The target is a DUF4783 domain-containing protein from a Saprospiraceae bacterium.

Target sequence: MMRILRICVFLFLSQLASGQNINGVFEAIRKVDLVALNVLFDNKMEYCYDNQIEFVDKTIALKALKAFLERNAPKSMTPMHKGNSKGDDSNFAIAIMESTNGKKFRFYIYAETIQGKTLVQELRIDKVN

Starting nanobody, numbered sequentially: QVQLQESGGGLVQAGGSLRLSCAASGRTSILRVMGWFRQAPGKEREFVAAINTKTGETYDADSVKGRFAISRDNAKNTVYLQMNSLKPEDTAVYYCAAARHTYLSPDPFVYSYWGQGTQVTVSS

Co-folded model of the target and the binder:
Amino acid sequence: MMRILRICVFLFLSQLASGQNINGVFEAIRKVDLVALNVLFDNKMEYCYDNQIEFVDKTIALKALKAFLERNAPKSMTPMHKGNSKGDDSNFAIAIMESTNGKKFRFYIYAETIQGKTLVQELRIDKVN
Amino acid sequence: QVQLQESGGGLVQAGGSLRLSCAASGRTSILRVMGWFRQAPGKEREFVAAINTKTGETYDADSVKGRFAISRDNAKNTVYLQMNSLKPEDTAVYYCAAARHTYLSPDPFVYSYWGQGTQVTVSS
Repeated sequence: MMRILRICVFLFLSQLASGQNINGVFEAIRKVDLVALNVLFDNKMEYCYDNQIEFVDKTIALKALKAFLERNAPKSMTPMHKGNSKGDDSNFAIAIMESTNGKKFRFYIYAETIQGKTLVQELRIDKVN
Repeated sequence: QVQLQESGGGLVQAGGSLRLSCAASGRTSILRVMGWFRQAPGKEREFVAAINTKTGETYDADSVKGRFAISRDNAKNTVYLQMNSLKPEDTAVYYCAAARHTYLSPDPFVYSYWGQGTQVTVSS
């Protein structure tokens, strides 16, 4: 019994560590902390706003995100709960941002752990109706 | 850059079969899930099936379970949807979708890459 529990706890802790790093990305976005985001973004990444996904240097993605957050200042950033679907979802997370301008946006972040560091490799933003 | 191209749609009588194909091109090595959605006129996009491209694990919508089967050919970066026992209610535009995470999800929002769609029309 104790060995089975230790195995389950180890797997769970691995997933929690990945998810906690992704939650730090959402907090950095909420605060518009571009210095923190520069550390969290992979050097090349997928960036998508308005259904146009591009593979770009993080400097381009950060510039685009900065412009977006200037137009849509964050009021809140609320993580979404995923359904009870099968799969490993530790590598991505979704949050709803409400802007001070009254608009709402759905953020999708994909990240991987590379050499012990969890880095954002995809960011998508969609307007919520 | 990733692109998805569907093919194999068409007109078929009820009870018939079709096989859809979705060919991925570009940075295909990042794709870990591929799947199919469909959209009938005036309806929201509905999940059909998804497959993990590494493990071959599948997840099918209840509405098509036992009639449709998703499969893969990783050498061709292609997934297939075999559709059997087709019904008029299966009439829709069928869209290929893909994601770089491994979550076999019915939620279209978690899929980042989409094709243009292929029409399937099932006549009575």

Every structure and outcome here reflects a computed view of the interface, not a laboratory measurement.

## Round 1

What happens when the binder takes R27Y/H101Y/L104H, spanning its CDR1 and CDR3 loops?

Result: A large predicted loss, so the start remains the working design. Binder Arg27 had a salt bridge to target Glu46 and lay against Phe55, while binder His101 met the target's aromatic Phe92, Tyr108 and Tyr110. The variant cannot be placed reliably, so disruption of either patch is only a possible cause.

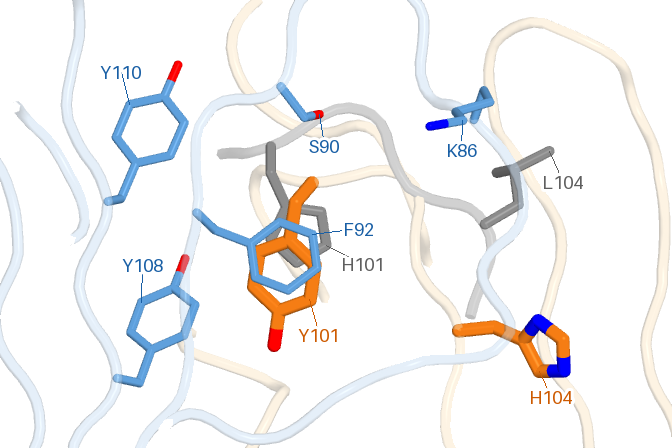
H101Y/L104H near target Phe92, Tyr108 and Tyr110, with old side chains gray, new ones orange and target residues blue. Only one of the repeated predictions is pictured each time, with dashes for its possible hydrogen bonds; only those that persist from model to model count as bonds in the text.

## Round 2

How does the binder fare with R100T/Y103R/P106T, all in CDR3?

Result: It comes out far behind in the prediction. Binder Arg103 keeps tyrosine's contacts with target Ser85 and Phe92 and pairs with Asp89, but sits near the target's positive Lys82. Binder Thr100 hydrogen-bonds to target Glu122 instead of Gln121, and binder Thr106 bonds to target Asn84. Charge repulsion or the loss of Arg100 may outweigh these additions.

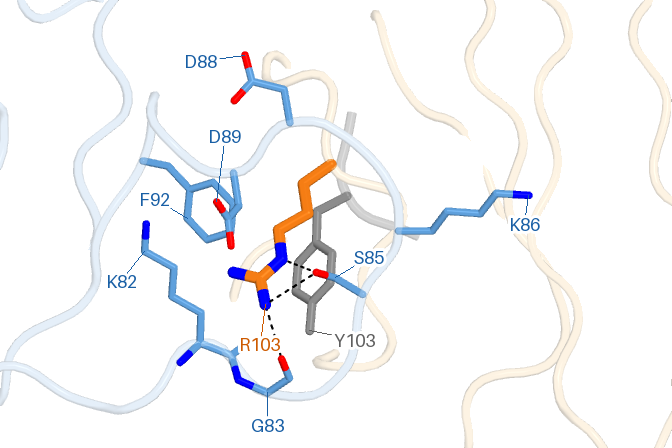
Y103R with target Lys82, Ser85, Asp89 and Phe92.

## Round 3

Further along CDR3, what does S105D/D107N/F109H do?

Result: It is predicted to improve binding and becomes the working design. Binder Asp105 hydrogen-bonds to target His81, where serine had no lasting partner, and binder Asn107 only grazes the surface. Binder His109 gives up phenylalanine's packing against target Ile94, Tyr108 and Asp126 but gains a hydrogen bond to Arg106. Either new bond could contribute.

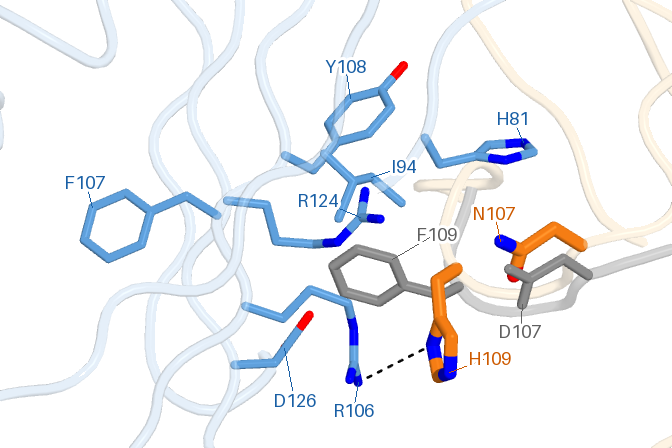
D107N/F109H with target His81, Ile94, Arg106 and Arg124.

## Round 4

And if that aspartate becomes a longer, neutral glutamine, in D105Q?

Result: The variant is a poorer predicted binder, so Asp105 stays. Glutamine rests against target Phe92 and drops the hydrogen bond to His81. This lone substitution suggests that a short carboxylate suits the target histidine better.

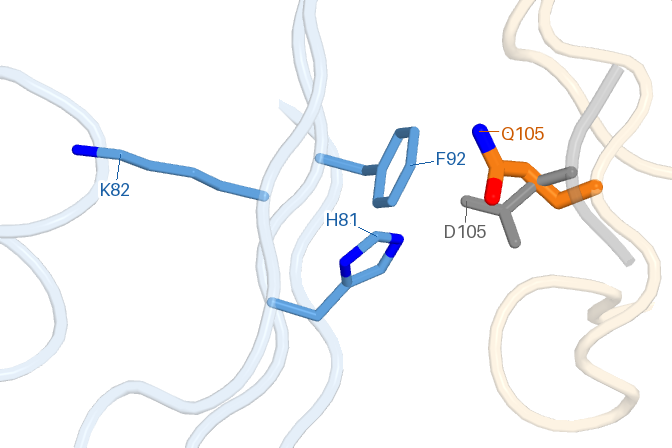
D105Q with target His81, Lys82 and Phe92.

## Round 5

What follows from N107Y/V110F/Y111H in CDR3?

Result: The design is expected to be a much weaker binder. Binder Phe110 keeps valine's contacts with target Ile94 and Phe92 and reaches His81, which loses its bond to binder Asp105. The larger ring may crowd that pairing. Binder positions 107 and 111 stay peripheral, though their substitutions could also matter.

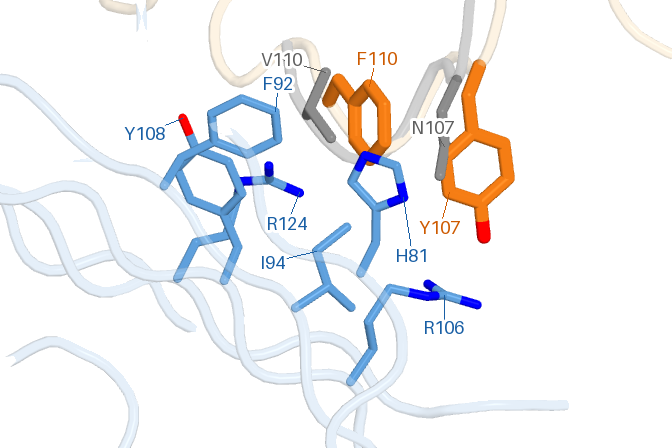
N107Y/V110F with target His81, Phe92 and Ile94.

## Round 6

What about Y103V, which swaps a CDR3 ring for a small branched side chain?

Result: A predicted gain, and Val103 joins the working design. Valine still lies against target Gly83 and Phe92 but leaves Asn84 and Ser85. Although binder Arg100 and His101 lose some contact, Arg32 in CDR1 gains a salt bridge to target Asp88 and hydrogen bonds to Ser90 and Tyr110. The smaller residue may let CDR1 settle closer.

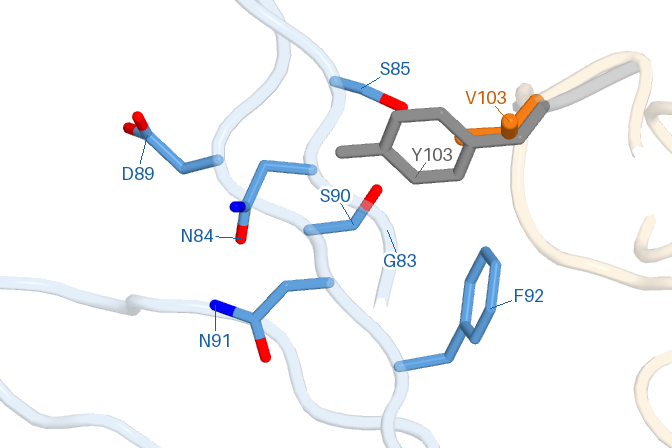
Y103V with target Gly83, Asn84, Ser85 and Phe92.

## Round 7

Where does I30Y/R32V/N107K, across CDR1 and CDR3, leave the binder?

Result: Far behind in the prediction, with no dependable placement. Binder Ile30 had only brushed target Glu46, and binder Asn107 had leaned on target His81. Valine cannot reproduce the salt bridges from binder Arg32 to target Asp88 and Glu112, a plausible cause that this round does not isolate.

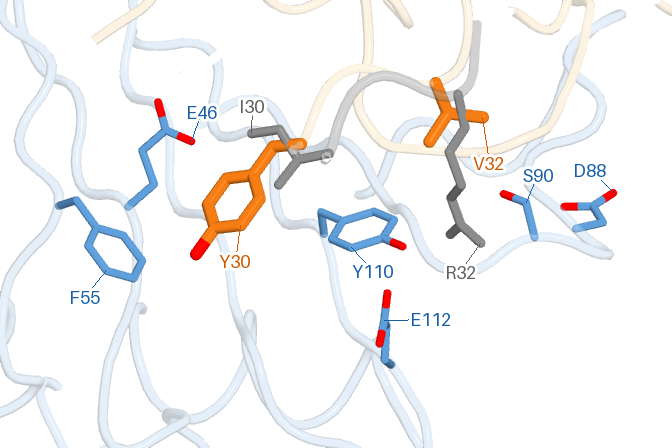
I30Y/R32V with target Glu46, Asp88, Ser90 and Glu112.

## Round 8

Does R100V/N107H/V110D in CDR3 help or hurt?

Result: It is predicted to impair binding severely, and the new contacts are uncertain. Binder Arg100 had formed a salt bridge with target Glu46, while binder Val110 sat against target Phe92, Ile94 and Tyr108. Removing a paired charge and bringing aspartate to a nonpolar patch could both be costly.

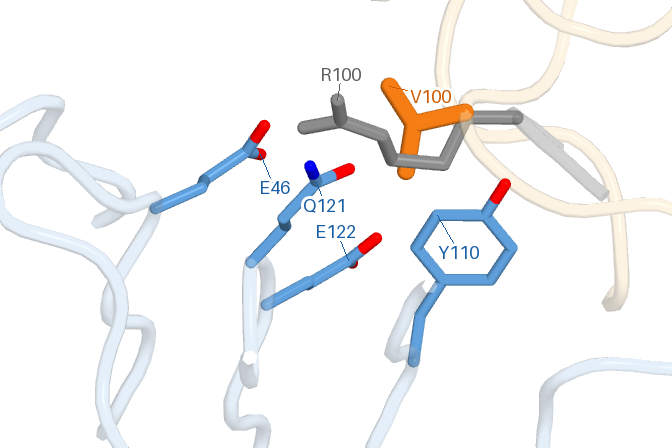
R100V with target Glu46, Tyr110, Gln121 and Glu122.

## Round 9

What should we expect from R100Y/Y111F/Y113N, also in CDR3?

Result: A much poorer predicted binder, whose position on the target is unresolved. Binder Arg100 and Tyr113 had both engaged target Glu46, by salt bridge and hydrogen bond respectively. Replacing them probably matters more than changing binder Tyr111, which scarcely reached the target.

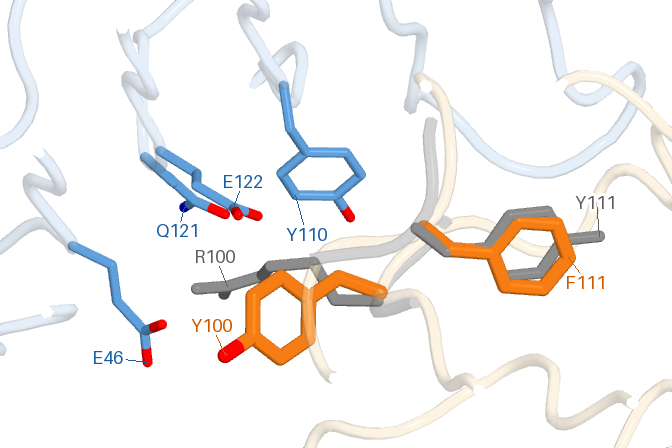
R100Y/Y111F laid onto the earlier pose, with target Glu46, Tyr110 and Glu122.

## Round 10

Suppose one CDR3 side chain shrinks and its neighbour grows, in H109A/V110I?

Result: The predicted loss is large. Binder Ala109 keeps the backbone bond to target Arg124 but loses histidine's hydrogen bond to Arg106. Binder Ile110 retains target Phe92 but loses Ile94 and Tyr108. Binder Arg32 and Asp105 also shed hydrogen bonds, suggesting a wider shift in fit.

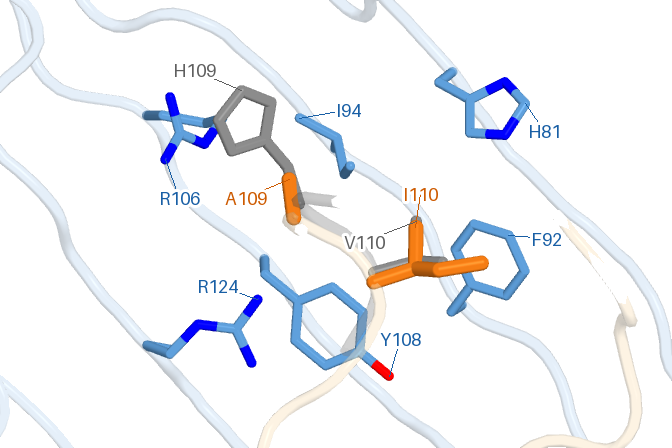
H109A/V110I with target Phe92, Ile94, Arg106 and Tyr108.

## Round 11

How does H109Y/S112T compare, with both side chains enlarged?

Result: Predicted binding is about level, and the working design stays. Binder Tyr109 lies against target Arg106 without histidine's hydrogen bond, so that bond appears dispensable here. Binder Thr112 has a hydroxyl, as serine does, and preserves the bonds to target Glu122 and Arg124.

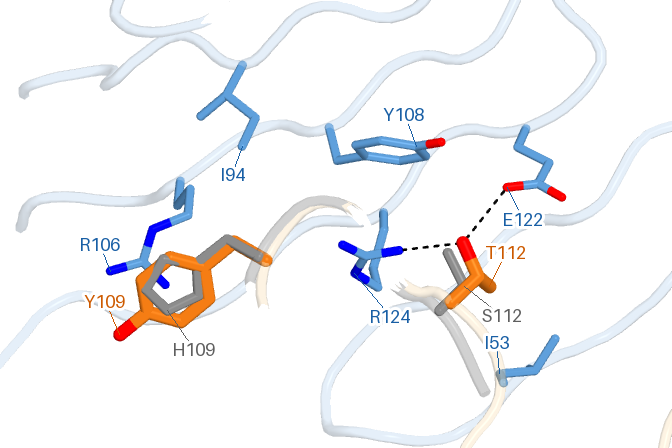
H109Y/S112T with target Arg106, Glu122 and Arg124.

## Round 12

What is the effect of N107I/S112D in the same loop?

Result: This is expected to be a far weaker binder, and no trustworthy complex emerges. Binder Ser112 had bonded to target Glu122 and Arg124, and aspartate might be repelled by the glutamate. Replacing binder Asn107 beside target His81 may add to the cost.

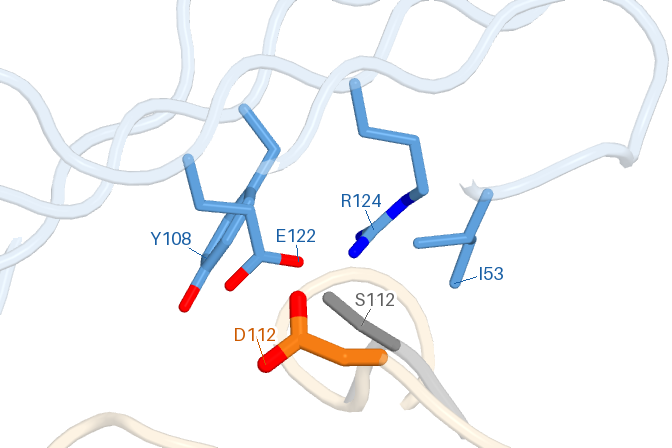
S112D laid onto the earlier pose, with target Glu122 and Arg124.

## Round 13

Which way does V103K/S112Y move the prediction?

Result: Toward much weaker predicted binding, with no reliable contacts to explain it. Lysine brings a long, charged chain to where binder Val103 met target Gly83 and Phe92. Tyrosine may be too large to copy the bonds from binder Ser112 to target Glu122 and Arg124.

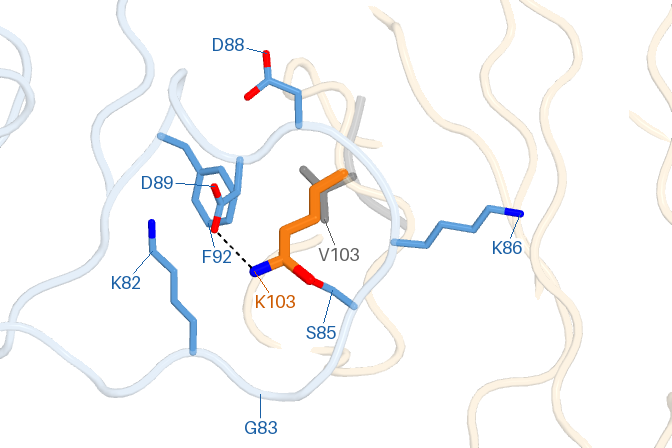
V103K with target Lys82, Gly83, Asp89 and Phe92.

## Round 14

Near the start of CDR3, what comes of A99G/R100K?

Result: It comes out ahead in the prediction and becomes the working design. Binder Lys100 keeps arginine's contacts with target Glu46 and Tyr110, and trades a hydrogen bond to Gln121 for a salt bridge to Glu122. Binder Arg32 also gains a bond to target Ser85. Pairing with both glutamates may help, as may backbone freedom at binder Gly99, which has no stable target contact.

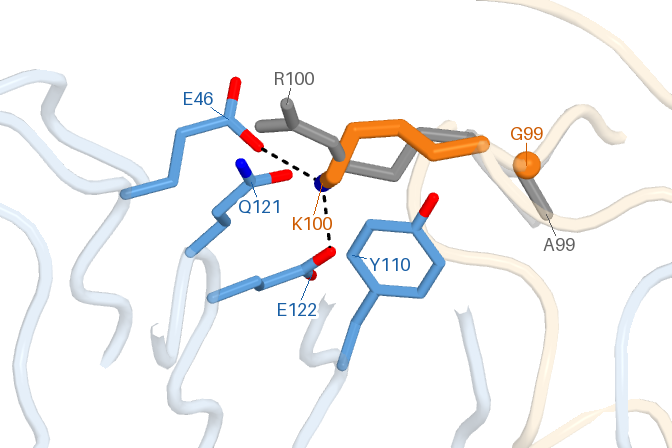
A99G/R100K with target Glu46, Tyr110, Gln121 and Glu122.

## Round 15

How do CDR1 and CDR3 respond to R32L/D105E/S112N?

Result: Binding is predicted to suffer greatly, and the binder's placement is uncertain. Leucine cannot supply the polar links from binder Arg32 to target Ser85, Asp88, Ser90 and Tyr110. The other substitutions lengthen side chains that bonded to target His81, Glu122 and Arg124, so any of these changes could be responsible.

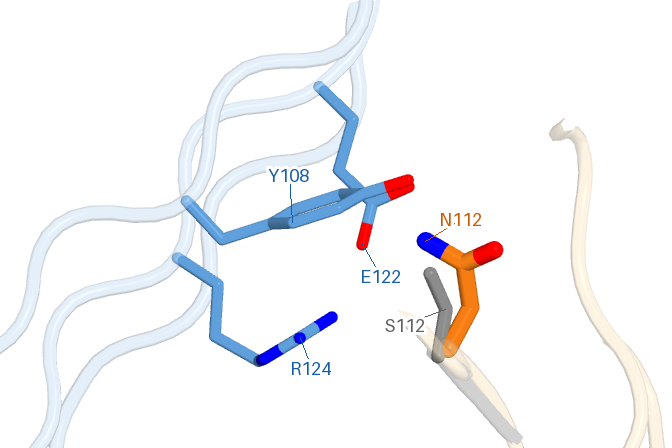
S112N laid onto the earlier pose, with target Tyr108, Glu122 and Arg124.

## Round 16

What if arginine returns to position 100, as part of K100R/Y111Q?

Result: The variant is a far poorer predicted binder. Binder Arg100 regains target Gln121 but lacks the salt bridge to Glu122, and binder Arg32 loses its hydrogen bonds. Binder Gln111, like tyrosine, hardly meets target Arg124. Since earlier working designs tolerated Arg100, the loss may partly reflect a role for Tyr111 in supporting the loop.

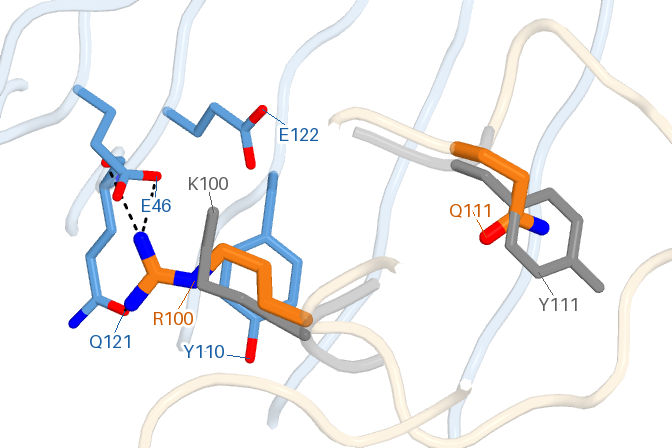
K100R/Y111Q with target Glu46, Gln121 and Glu122.

## Round 17

What do leucines bring to CDR3 in D105L/V110L?

Result: A large predicted loss, leaving the working design unchanged. Binder Leu105 cannot replace aspartate's hydrogen bond to target His81 and finds no steady partner. Binder Leu110 keeps target Phe92 but loses Tyr108. The hydrogen bonds of binder Arg32 disappear too, suggesting that the disturbance spreads to CDR1.

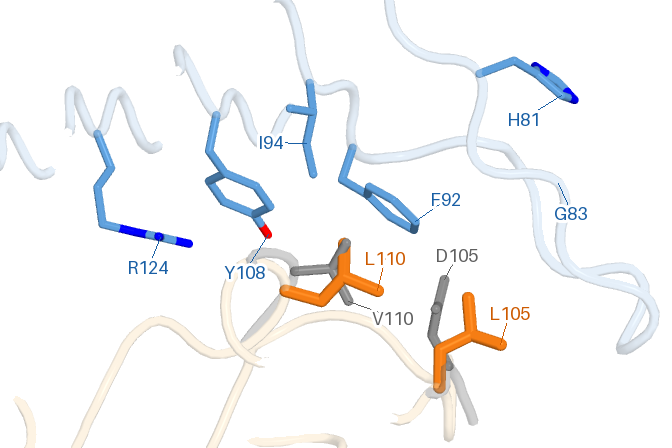
D105L/V110L with target His81, Phe92 and Tyr108.

## What this target wants

The best design is the one from round 14, carrying A99G/R100K/Y103V/S105D/D107N/F109H. It is expected to be a much stronger binder than the start, and its interface is modelled with confidence.

Final sequence: QVQLQESGGGLVQAGGSLRLSCAASGRTSILRVMGWFRQAPGKEREFVAAINTKTGETYDADSVKGRFAISRDNAKNTVYLQMNSLKPEDTAVYYCAAGKHTVLDPNPHVYSYWGQGTQVTVSS

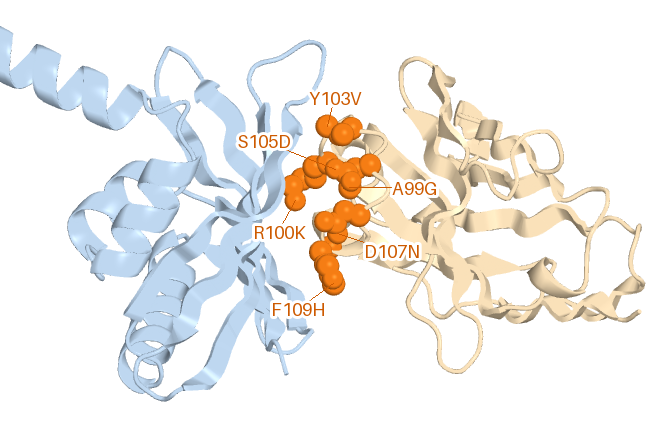
The whole final complex, with the target pale blue, the binder pale orange and side chains that differ from the start as orange spheres.

The predictions favor compact nonpolar side chains against the target's strands, surrounded by well-matched polar groups. Binder Val103 covers target Gly83 and Phe92, binder Val110 meets target Phe92 and Tyr108, and binder His101 rests on target Phe92 and Tyr110.

Around that patch, they favor positive residues facing the target's acids: binder Arg27 at Glu46, binder Arg32 at Asp88, and binder Lys100 between Glu46 and Glu122. Short polar residues suit binder position 105, where aspartate meets target His81, and position 112, where a small hydroxyl side chain links target Glu122 and Arg124. Binder Tyr113 adds a bond to target Glu46, and binder position 109 appears to accept histidine or tyrosine against target Arg106.

The predictions disfavor variants that remove binder Arg32, enlarge or charge Val110, put a long positive side chain at 103, replace Asp105, or give up the small hydroxyl residue at 112. Only the preferences for valine over tyrosine at 103 and aspartate over glutamine at 105 rest on single substitutions. The others are inferred from modelled contacts and combined changes.